Interviewer: The target is Protein yippee-like from the toad Leptobrachium leishanense, and the binder is an 80-residue minibinder.
Target sequence: MTANHAPAQAFSGFPEVLRGVAMAMERQDGGAAHCLSQDWIFMCHSCGTVLTDSWNLCDTHSALQVIIVLRLTDDVIVEPKMQVFLGGPLKGCAYLCLRCRSCNAIVGFSLCSANDAFLALRSLFCLHKKQVTCYMLNSRVVIPGIQFHMKLQPLSGQIEERIP
Starting binder sequence: MNILAYAFRILQQVYAGNPEFADRVDRVIRRYRRSSRRSRRELIEFAIEVLEIAHEFSRNPELKERLRRAIERLREIERR

Predicted complex (target, then binder):
């Protein structure tokens, strides 16, 4: 057993483009104390176009294999044609398709309506994990979206430990 | 720091079977989704707004107190 299926291949040119995006994110925040050293950039798996970032990250959904975000860059096209899922866990839900502007790949969807199980997803953007490559800022680690997992540190635990 | 993810993780108990809460939050999401402001302060304001709605809808005293603490911590961060 000698093969490792980890996505270790370097994406030539990605780190330099991503560094520019990371600097822009820091400038927008004005250098806040919660610097974004563990933030992620989410890119089109097919072509590397930046779709969104972890500032916009709301959740992931393991059954749907999606990354759920509040906003997308202008390089994601939200198609105006309303469609309806014909099967799967979202059967009957109305949605708008999301496409990468650069390569036209379908990268996700946005629910216009949802049953009770998926009410939290309505009006958010859901990116298919298999259509996303994730770049971790500062460490320059690249992983496929299917390996992306949120790690969340509670704000209350941090503050409580510092108050005598 | 994942401000939105933190807020949404706290909100999940209120989402369970509560379409009126979801409708209120949906209106806030749509407003912030259209905003041209792209700052950390705007994200904190969004998080506070949705947590305040969740506090209004929560009947569980323990959850209401967790929501109050989260809102206060976000306001402290906003003031910096």
């Amino acid at each position: 057993m000698t093969a490792n299926h980890a996505p270790a291949q370097a994406f030539s040119g990605f780190p330099e483009v991503l560094r520019g995006v990371a600097m822009a994110m820091e400038r927008q925040d004005g250098g806040a104390a919660h610097c974004l050293s563990q933030d992620w950039i989410f890119m089109c798996h097919s072509c590397g176009t930046v779709l969104t970032d972890s500032w916009n990250l709301c959740d992931t959904h393991s059954a749907l294999q999606v990354i759920i975000v509040l906003r997308l860059t202008d390089d994601v096209i939200v198609e105006p044609k309303m469609q309806v899922f014909l099967g799967g866990p979202l059967k009957g839900c109305a949605y708008l398709c999301l496409r990468c502007r650069s390569c036209n790949a379908i990268v996700g969807f946005s629910l216009c309506s949802a049953n009770d199980a998926f009410l939290a997803l309505r009006s958010l953007f859901c990116l298919h994990k298999k259509q996303v490559t994730c770049y971790m800022l500062n460490s320059r680690v690249v992983i496929p979206g299917i390996q992306f997992h949120m790690k969340l540190q509670p704000l209350s635990g941090q503050i409580e430990e510092r108050i005598p | 720091m994942n401000i939105l993810a933190y807020a949404f993780r706290i909100l999940q108990q209120v989402y369970a079977g509560n379409p009126e809460f979801a409708d209120r939050v949906d209106r806030v999401i749509r407003r912030y989704r259209r905003s041209s402001r792209r700052s950390r302060r705007e994200l904190i304001e969004f998080a506070i707004e949705v947590l305040e709605i969740a506090h209004e809808f929560s009947r569980n005293p323990e959850l209401k107190e967790r929501l109050r603490r989260a809102i206060e911590r976000l306001r402290e961060i906003e003031r910096r």
The structures here are models, and every effect on binding is computed from them and still untested at the bench.
The first step combines M1W, R9M and R40L. In the binder, M1 in the leading loop only grazes the target's H34, L36, D39 and L155. R9 on helix 1 lies against the target's L152, and R40 on helix 3 pairs its charge with D29 and rests on H34. Does this set help or hurt?

Designer: Hurts, and by a large predicted margin, so the starting design stays the best design so far. The variant has no reliable modeled placement, so there are no new contacts to read. One plausible factor is R40L, since leucine can't pair with the negative charge of D29, but the three mutations aren't separated.

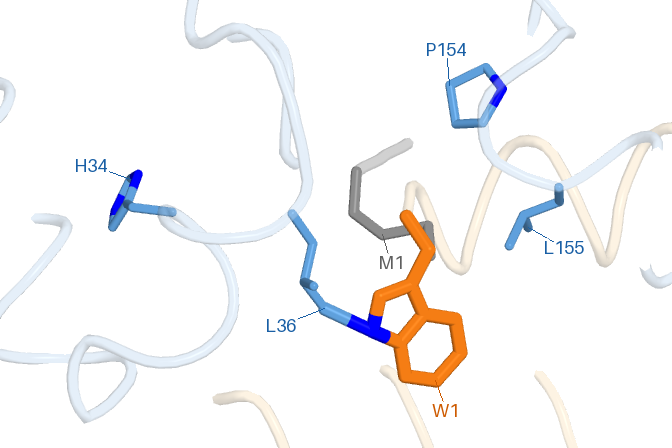
M1W on the binder (old side chain gray, new one orange), with the target's H34, L36, P154 and L155 in blue. The close-ups each come from a single predicted structure, whose polar contacts are dashed; some don't hold up in repeat predictions, and the text doesn't count them.

Interviewer: Next come F8T, R40G and R69K. F8 on helix 1 packs against the target's C58 and L124, R40 holds D29 as before, and R69 on helix 4 has no lasting contact. Is this set expected to increase the affinity of the binder for the target?

Designer: No; a plain decrease is expected, and the set is dropped. Again the model can't place the variant with confidence. Threonine is smaller and less greasy than phenylalanine, and glycine has no side chain to reach D29, so either loss could contribute.

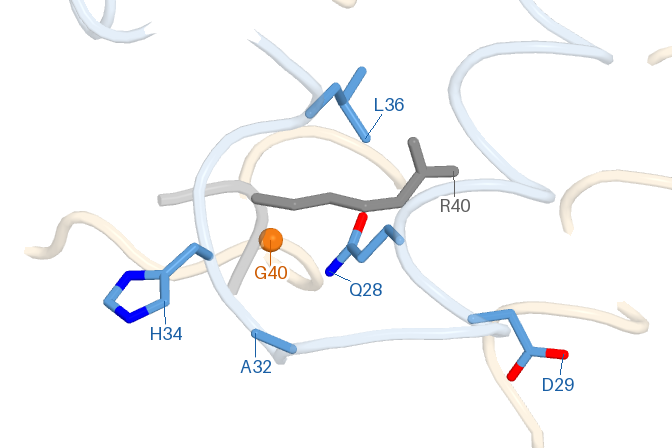
R40G on the binder, with the target's Q28, D29, A32, H34 and L36.

Interviewer: The next step is Q12R with Q13E, neighbors on helix 1. Q12 hydrogen-bonds to the target's D59, while Q13 touches nothing steadily. Can the double variant out-bind the best design so far?

Designer: Yes, it can, by a plain predicted margin, and it becomes the best design so far. R12 now forms a salt bridge with D59, and E13 still has no steady contact. Y6 gives up its packing on the target's P154. The likely reason is that a positive charge suits the acidic D59 better than a neutral amide does, though Q13E came along too.

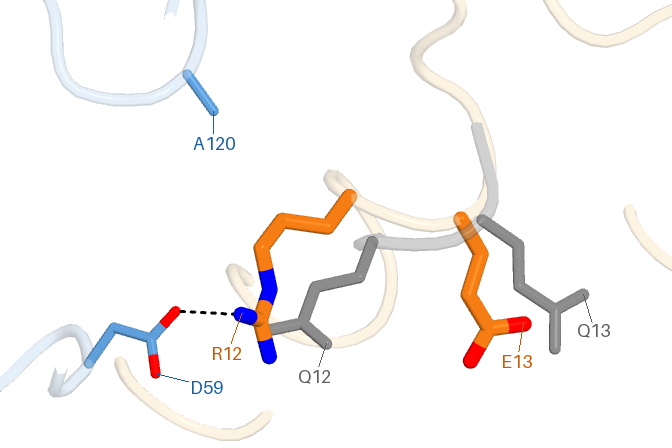
Q12R and Q13E on helix 1 of the binder, with the target's D59 and A120.

Interviewer: Now R40K and R73K. In this design's model, R40 packs on the target's Q28 and W55, and R73 on helix 4 packs on E160. Claim: the variant and the best design so far bind the target about equally. True or false?

Designer: False; the variant is predicted to bind worse, by a plain margin, and isn't kept. K73 still packs on E160, but K40 merely brushes D29, C35 and W55. Both changes keep the positive charge, so charge alone doesn't explain the drop. The thinner contact at 40 may matter.

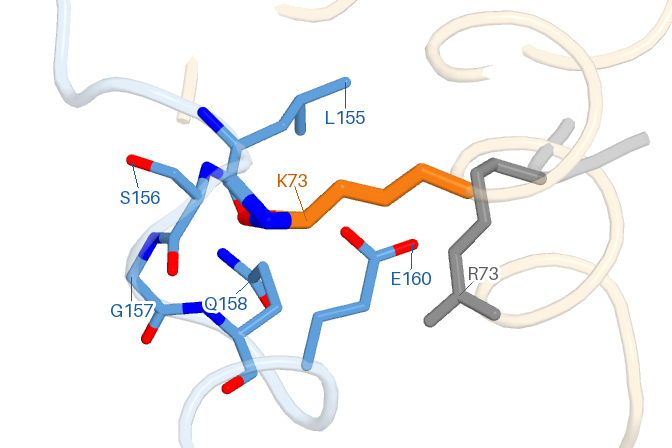
R73K on helix 4 of the binder, with the target's L155, S156, G157, Q158 and E160.

Interviewer: Next, Y32F, R33S and F46Y. Y32 on helix 2 grazes the target's L70 and R71. Its neighbor R33 hydrogen-bonds to the backbone of S123 and packs on S123 and F125. F46 on helix 3 packs on L70. What's this set likely to do to binding?

Designer: Likely diminish it, with a large predicted loss, so the best design so far stands. No trustworthy pose comes out, so the new contacts are unknown. Serine is much shorter than arginine and may not reach what R33 held, while F46Y puts a polar hydroxyl near greasy L70. The step can't say which counts more.

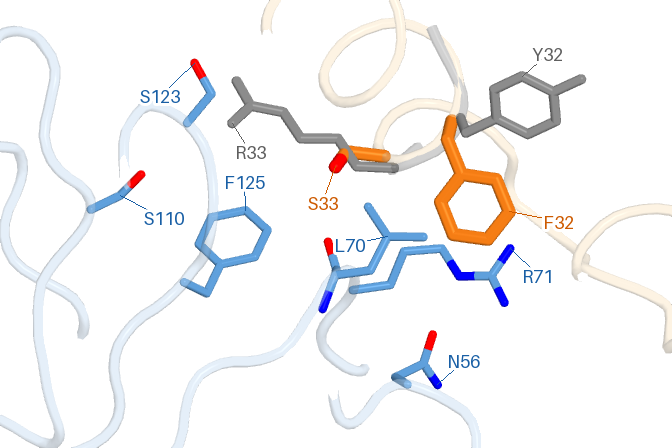
Y32F and R33S, with the variant laid onto the earlier design's pose, near the target's N56, L70, R71, S110, S123 and F125.

Interviewer: The next step has D23A, I29R and L43I. On helix 2, D23 forms a salt bridge with the target's R122, and I29 packs on S123 and L124. L43 on helix 3 packs on W55. Does the set help or hurt?

Designer: Hurts, by a large margin in the predictions, and it is set aside. The modeled pose is too uncertain to read. D23A removes a negative charge facing R122, and I29R brings a positive charge to a spot where a greasy side chain sat against L124. Both look unfavorable, but neither is isolated.

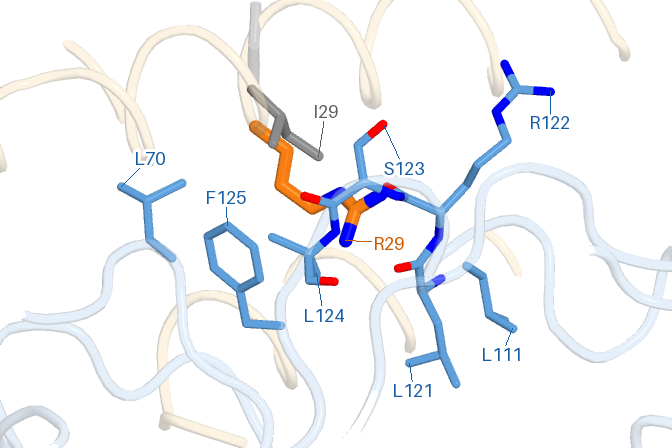
I29R, with the variant laid onto the earlier design's pose, near the target's L70, L111, L121, R122, S123, L124 and F125.

Interviewer: Now D26E and R80K. D26 on helix 2 packs on the target's R122, forms a salt bridge with it and hydrogen-bonds to S123. R80, in the tail, has no steady contact. Is the pair expected to increase the affinity of the binder for the target?

Designer: Yes, a large increase is expected, and the pair is carried forward. E26 keeps the salt bridge and hydrogen bond and now packs on S123 too, while K80 still touches nothing steadily. The pose shifts: Y15 gains a hydrogen bond to the backbone of the target's D116, and R40 pairs with D29. Glutamate has the same charge with a longer reach, which may help, but these contacts don't fully account for so large a gain.

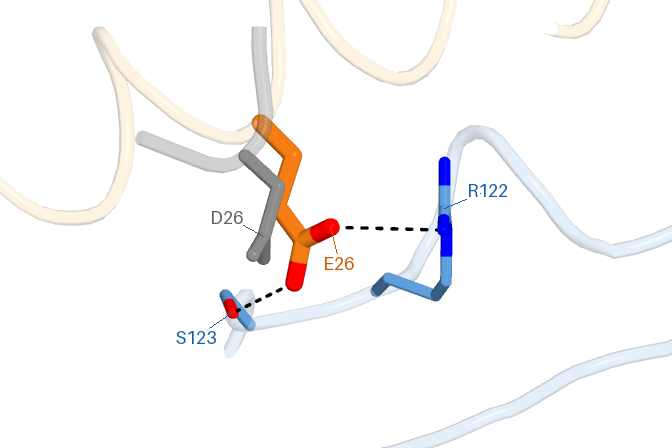
D26E on helix 2 of the binder, with the target's R122 and S123.

Interviewer: Next, R30S, R69Y and A70L. R30 on helix 2 hydrogen-bonds to the target's S123 and packs on it. On helix 4, R69 lies against R162, a like charge, and A70 packs on I159. Can this variant out-bind the best design so far?

Designer: No, it falls far short in the predictions, and the set is rejected. S30 keeps its hydrogen bond to S123, Y69 moves onto E160, and L70 stays on I159. Elsewhere, Y6 picks up Q158, but N2 loses a hydrogen bond to the backbone of S54 and E26 loses its salt bridge with R122. That lost charge pair is a reasonable suspect.

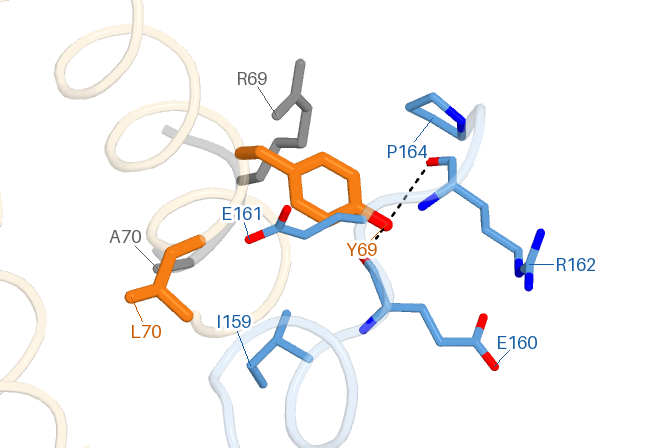
R69Y and A70L on helix 4 of the binder, with the target's I159, E160, E161, R162 and P164.

Interviewer: The next step is F8L with A70D. F8 packs on the target's C58 and L124, and A70 on I159. Claim: the variant and the best design so far bind about equally. True or false?

Designer: False; the variant is predicted to bind far worse, and neither mutation is kept. There is no dependable pose. Leucine is greasy but smaller than phenylalanine and not aromatic, and A70D sets a charge beside greasy I159. Either could hurt.

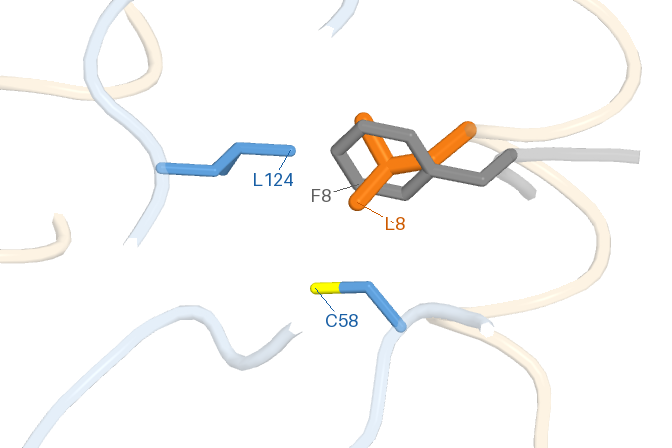
F8L on helix 1 of the binder, with the target's C58 and L124.

Interviewer: Now Y32F, R33Q and R73Q. Y32 grazes the target's L70 and R71. R33 hydrogen-bonds to the backbone of S123 and packs on S123 and F125. R73 hydrogen-bonds to the backbone of Q158 and packs on it. What's this set likely to do to binding?

Designer: Likely enhance it, by a plain predicted margin, and this becomes the best design so far. Q33 hydrogen-bonds to the backbone of both L70 and S123 and packs on L70 and F125. F32 grazes the same residues as before, while Q73 only skims L155, S156 and I159. I29 gains L70, and R40 loses W55. Glutamine can hydrogen-bond without carrying a charge, which may suit position 33, though the set is untangled no further.

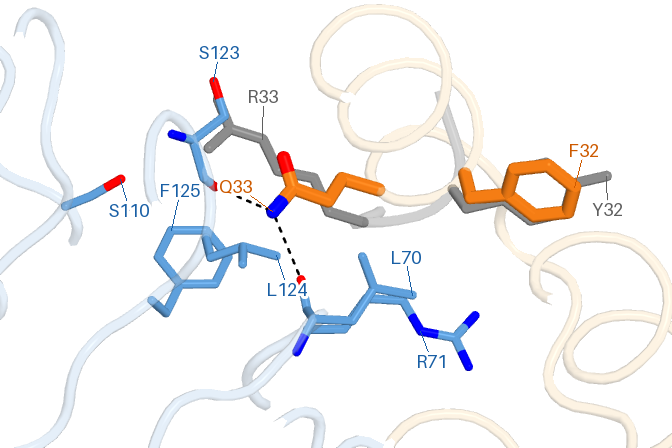
Y32F and R33Q on helix 2 of the binder, with the target's L70, R71, S110, S123, L124 and F125.

Interviewer: Next, L4Y and E26Y. L4 on helix 1 packs on the target's N56, C58 and L70. E26 holds R122 by a salt bridge and S123 by a hydrogen bond. Does the pair help or hurt?

Designer: Hurts, with a large predicted loss, so the pair is discarded. The model settles on no clear pose. Tyrosine at 26 lacks the negative charge that paired with R122, and tyrosine at 4 is bulkier and more polar than leucine. The two effects can't be told apart.

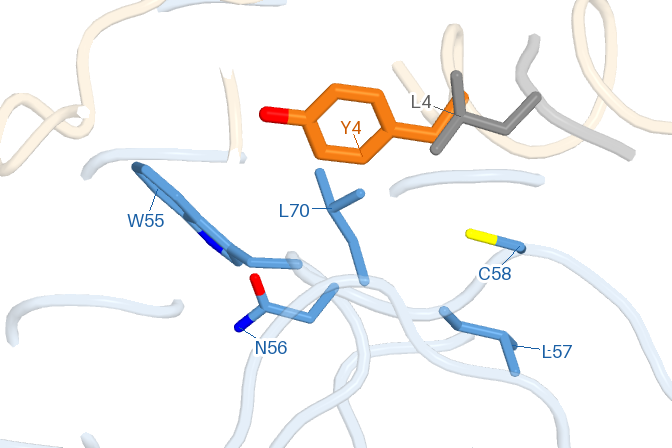
L4Y on helix 1 of the binder, with the target's W55, N56, L57, C58 and L70.

Interviewer: The next step is N2S, D23T and E42L. N2, in the leading loop, grazes the target's S54, L57 and L152. D23 has its salt bridge with R122, and E42 on helix 3 has one with R71. Is this set expected to increase the affinity of the binder for the target?

Designer: No; a plain decrease is expected, and the best design so far is unchanged. S2 gains a hydrogen bond to the backbone of L57 and packs on it, Y6 picks up P154, and Q73 packs on I159. But T23 has only a hydrogen bond to R122, and L42 touches nothing steadily. Losing two acidic partners for target arginines probably outweighs the gains.

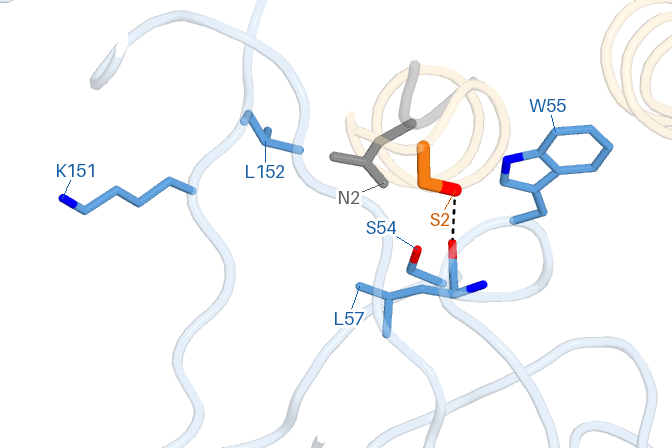
N2S in the leading loop of the binder, with the target's S54, W55, L57, K151 and L152.

Interviewer: Now R9N, E26R and L74K. R9 packs on the target's L152, E26 pairs with R122 and hydrogen-bonds to S123, and L74 on helix 4 packs on L155. Can this variant out-bind the best design so far?

Designer: No, it falls far short by prediction, and the set is left out. The pose shifts. N9 still packs on L152, and R26 keeps S123 and adds a hydrogen bond to the backbone of C112, but it now sits near R122 with the same charge. K74 has no steady contact. P19 gains L119, while L4 loses C58. Repulsion at R122 is a likely contributor.

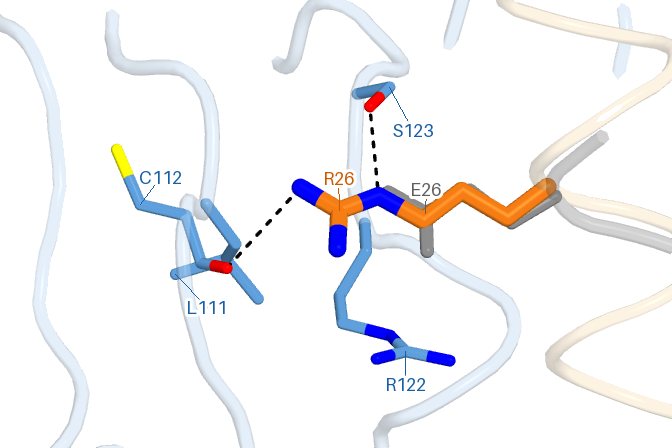
E26R on helix 2 of the binder, with the target's L111, C112, R122 and S123.

Interviewer: Next, A5P and L43F. A5 on helix 1 shares a backbone-to-backbone hydrogen bond with the target's L57 and packs on M150. L43 packs on W55. Claim: the variant and the best design so far bind about equally. True or false?

Designer: False; the variant is predicted to bind worse, by a plain margin, and isn't adopted. P5 packs on L57, M150 and L152, and F43 on W55 and N56, so there is more packing at both sites. F32 also gains a backbone hydrogen bond to R71. But the pose shifts, Y6 loses L155, and the backbone bond to L57 is gone. Proline has no backbone N–H to offer, which may explain that loss.

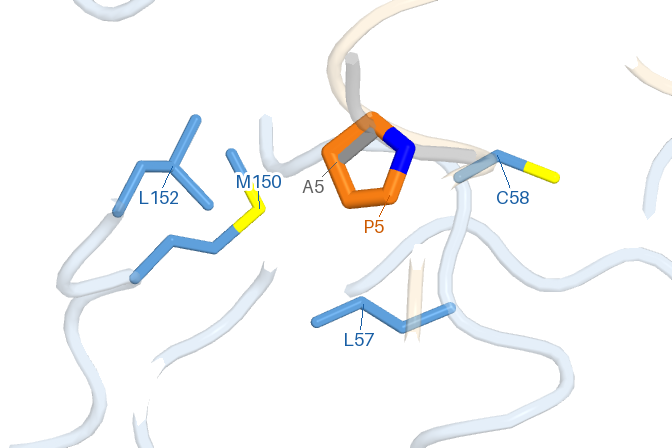
A5P, with the old binder laid onto the new pose, near the target's L57, C58, M150 and L152.

Interviewer: The next step is L4K, R30I and F46L. L4 packs on the target's N56, C58 and L70, R30 hydrogen-bonds to S123, and F46 packs on L70. What's the set likely to do to binding?

Designer: Likely diminish it, by a large predicted margin, so nothing changes in the best design so far. K4 hydrogen-bonds to the backbone of W55 and L57 and packs on N56 and L70, but not C58. I30 and L46 barely reach their old partners. The pose shifts, A5 loses its backbone bond with L57, and I29 loses L70 and S123. A charged lysine is probably a poor stand-in for leucine here, despite its new hydrogen bonds.

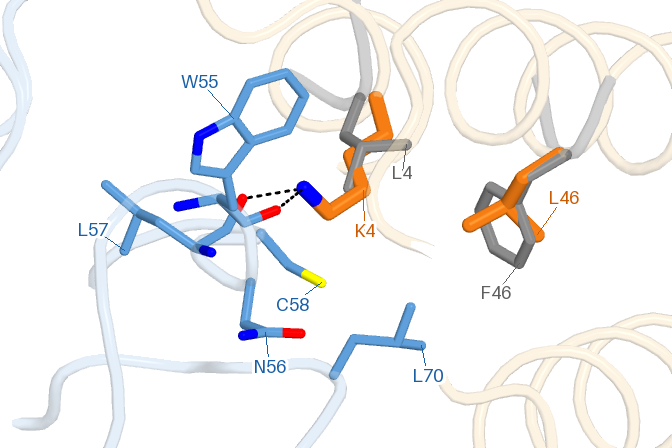
L4K and F46L, with the old binder laid onto the new pose, near the target's W55, N56, L57, C58 and L70.

Interviewer: Now Y15K and S39L. Y15, in the loop after helix 1, hydrogen-bonds to the backbone of the target's D116 and packs on L119 and A120. S39, in the loop before helix 3, grazes Q28 and W55. Does the pair help or hurt?

Designer: Hurts, plainly, according to the predictions, and the pair is turned down. Neither K15 nor L39 makes a steady contact. F32 gains a backbone hydrogen bond to R71 and R40 regains W55, but I29 loses L70. Lysine lacks tyrosine's aromatic ring, which may be why the packing at 15 disappears.

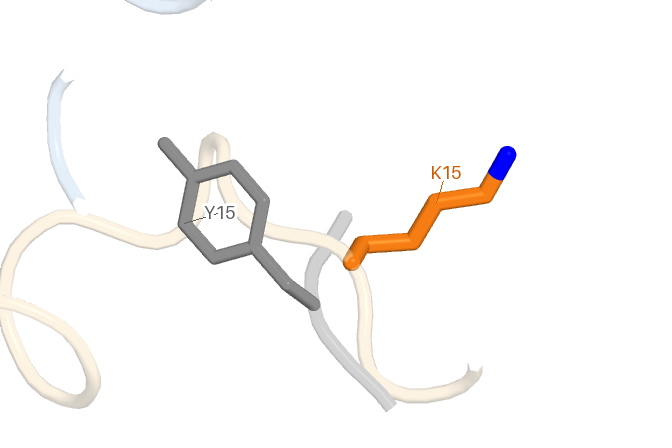
Y15K, with the old binder laid onto the new pose and no target residue close enough to be drawn.

Interviewer: Next, A5R and L43I. A5 has its backbone bond with the target's L57 and its packing on M150, and L43 packs on W55. Is the pair expected to increase the affinity of the binder for the target?

Designer: No; a large decrease is expected, and the pair is abandoned. R5 still packs on M150 and hydrogen-bonds to the backbone of K151, but the backbone bond with L57 is lost. I43 only skims W55, N56, L70 and R71. L4 gains L57 and R40 gains W55, which evidently isn't enough. Arginine is far larger than alanine and may not fit so close to the target.

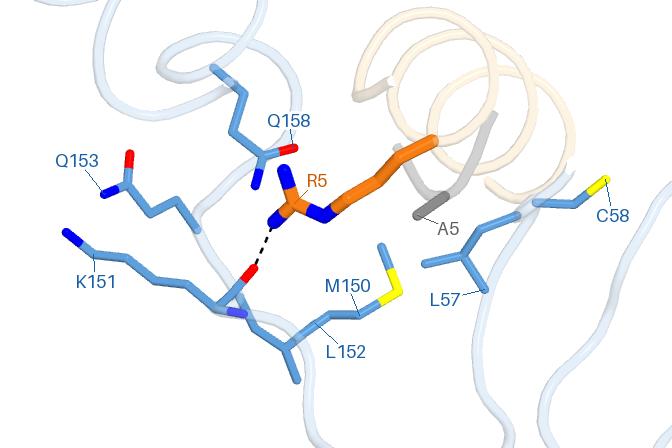
A5R on helix 1 of the binder, with the target's L57, C58, M150, K151, L152, Q153 and Q158.

Interviewer: And L4W with Y15K? L4 packs on the target's N56, C58 and L70, and Y15 holds D116, L119 and A120. Can this variant out-bind the best design so far?

Designer: No, it falls well short in the predictions, and the best design so far remains. W4 packs only on C58, and K15 touches nothing steadily. A5 loses its backbone bond with L57, E26 its packing on R122, and I29 its packing on L70. Tryptophan is greasy too, so its larger size may be the trouble at position 4.

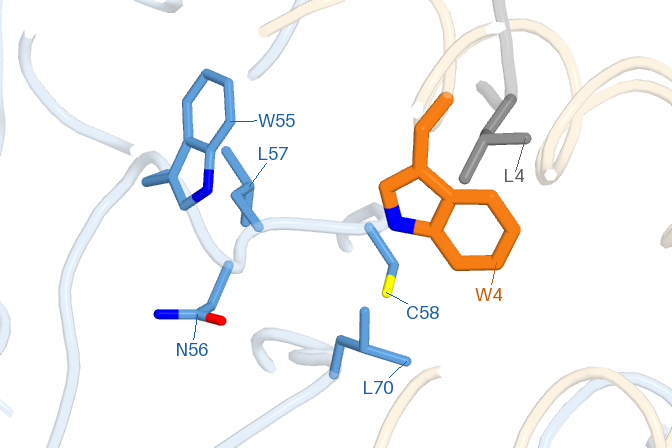
L4W on helix 1 of the binder, with the target's W55, N56, L57, C58 and L70.

Interviewer: So which design ends up on top?

Designer: The one from the Y32F, R33Q and R73Q step, which also carries Q12R, Q13E, D26E and R80K. It is predicted to bind far better than the starting design.
Final binder sequence: MNILAYAFRILREVYAGNPEFADRVERVIRRFQRSSRRSRRELIEFAIEVLEIAHEFSRNPELKERLRRAIEQLREIERK

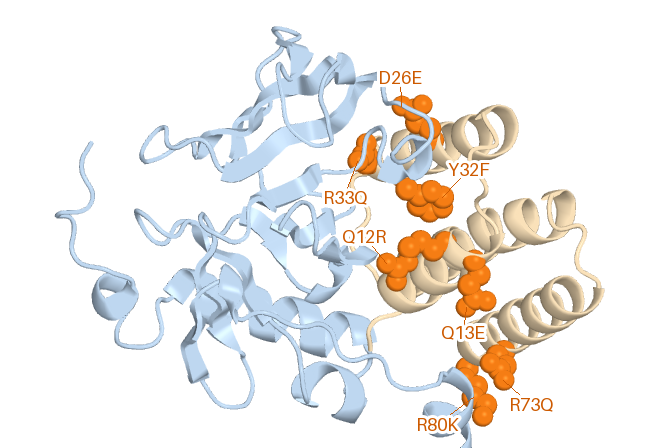
The whole final complex, target pale blue and binder pale orange, with the side chains that differ from the start as orange spheres.

Interviewer: What does this target want from a binder?

Designer: The predictions favor greasy side chains of the right size on helix 1. Leucine at 4 sits on N56, C58 and L70, and the sets with tyrosine, lysine or tryptophan there all fare far worse. Phenylalanine at 8 covers C58 and L124, and sets with threonine or leucine lose. Position 5 favors small alanine, whose backbone bonds to L57; sets with proline or arginine lose that bond.

Charge should be matched. The target's R122 favors acids at 23 and 26, with glutamate at 26 in the winning set and arginine or tyrosine there in losing ones. R71 favors glutamate at 42, D59 favors arginine at 12, and D29 favors arginine at 40, where even lysine appears in a losing set.

Elsewhere, keep tyrosine at 15, since both sets with lysine there lose its contacts. Keep isoleucine at 29, leucine at 43 and 74, and phenylalanine at 46. Position 33 seems to want a side chain that is long enough and can hydrogen-bond: glutamine does well, while serine is in a losing set.

Avoid positive charge beside R122, charge in the greasy patches, and bulk at position 5. Most of these mutations were made together, so each lesson is a lean rather than a proof.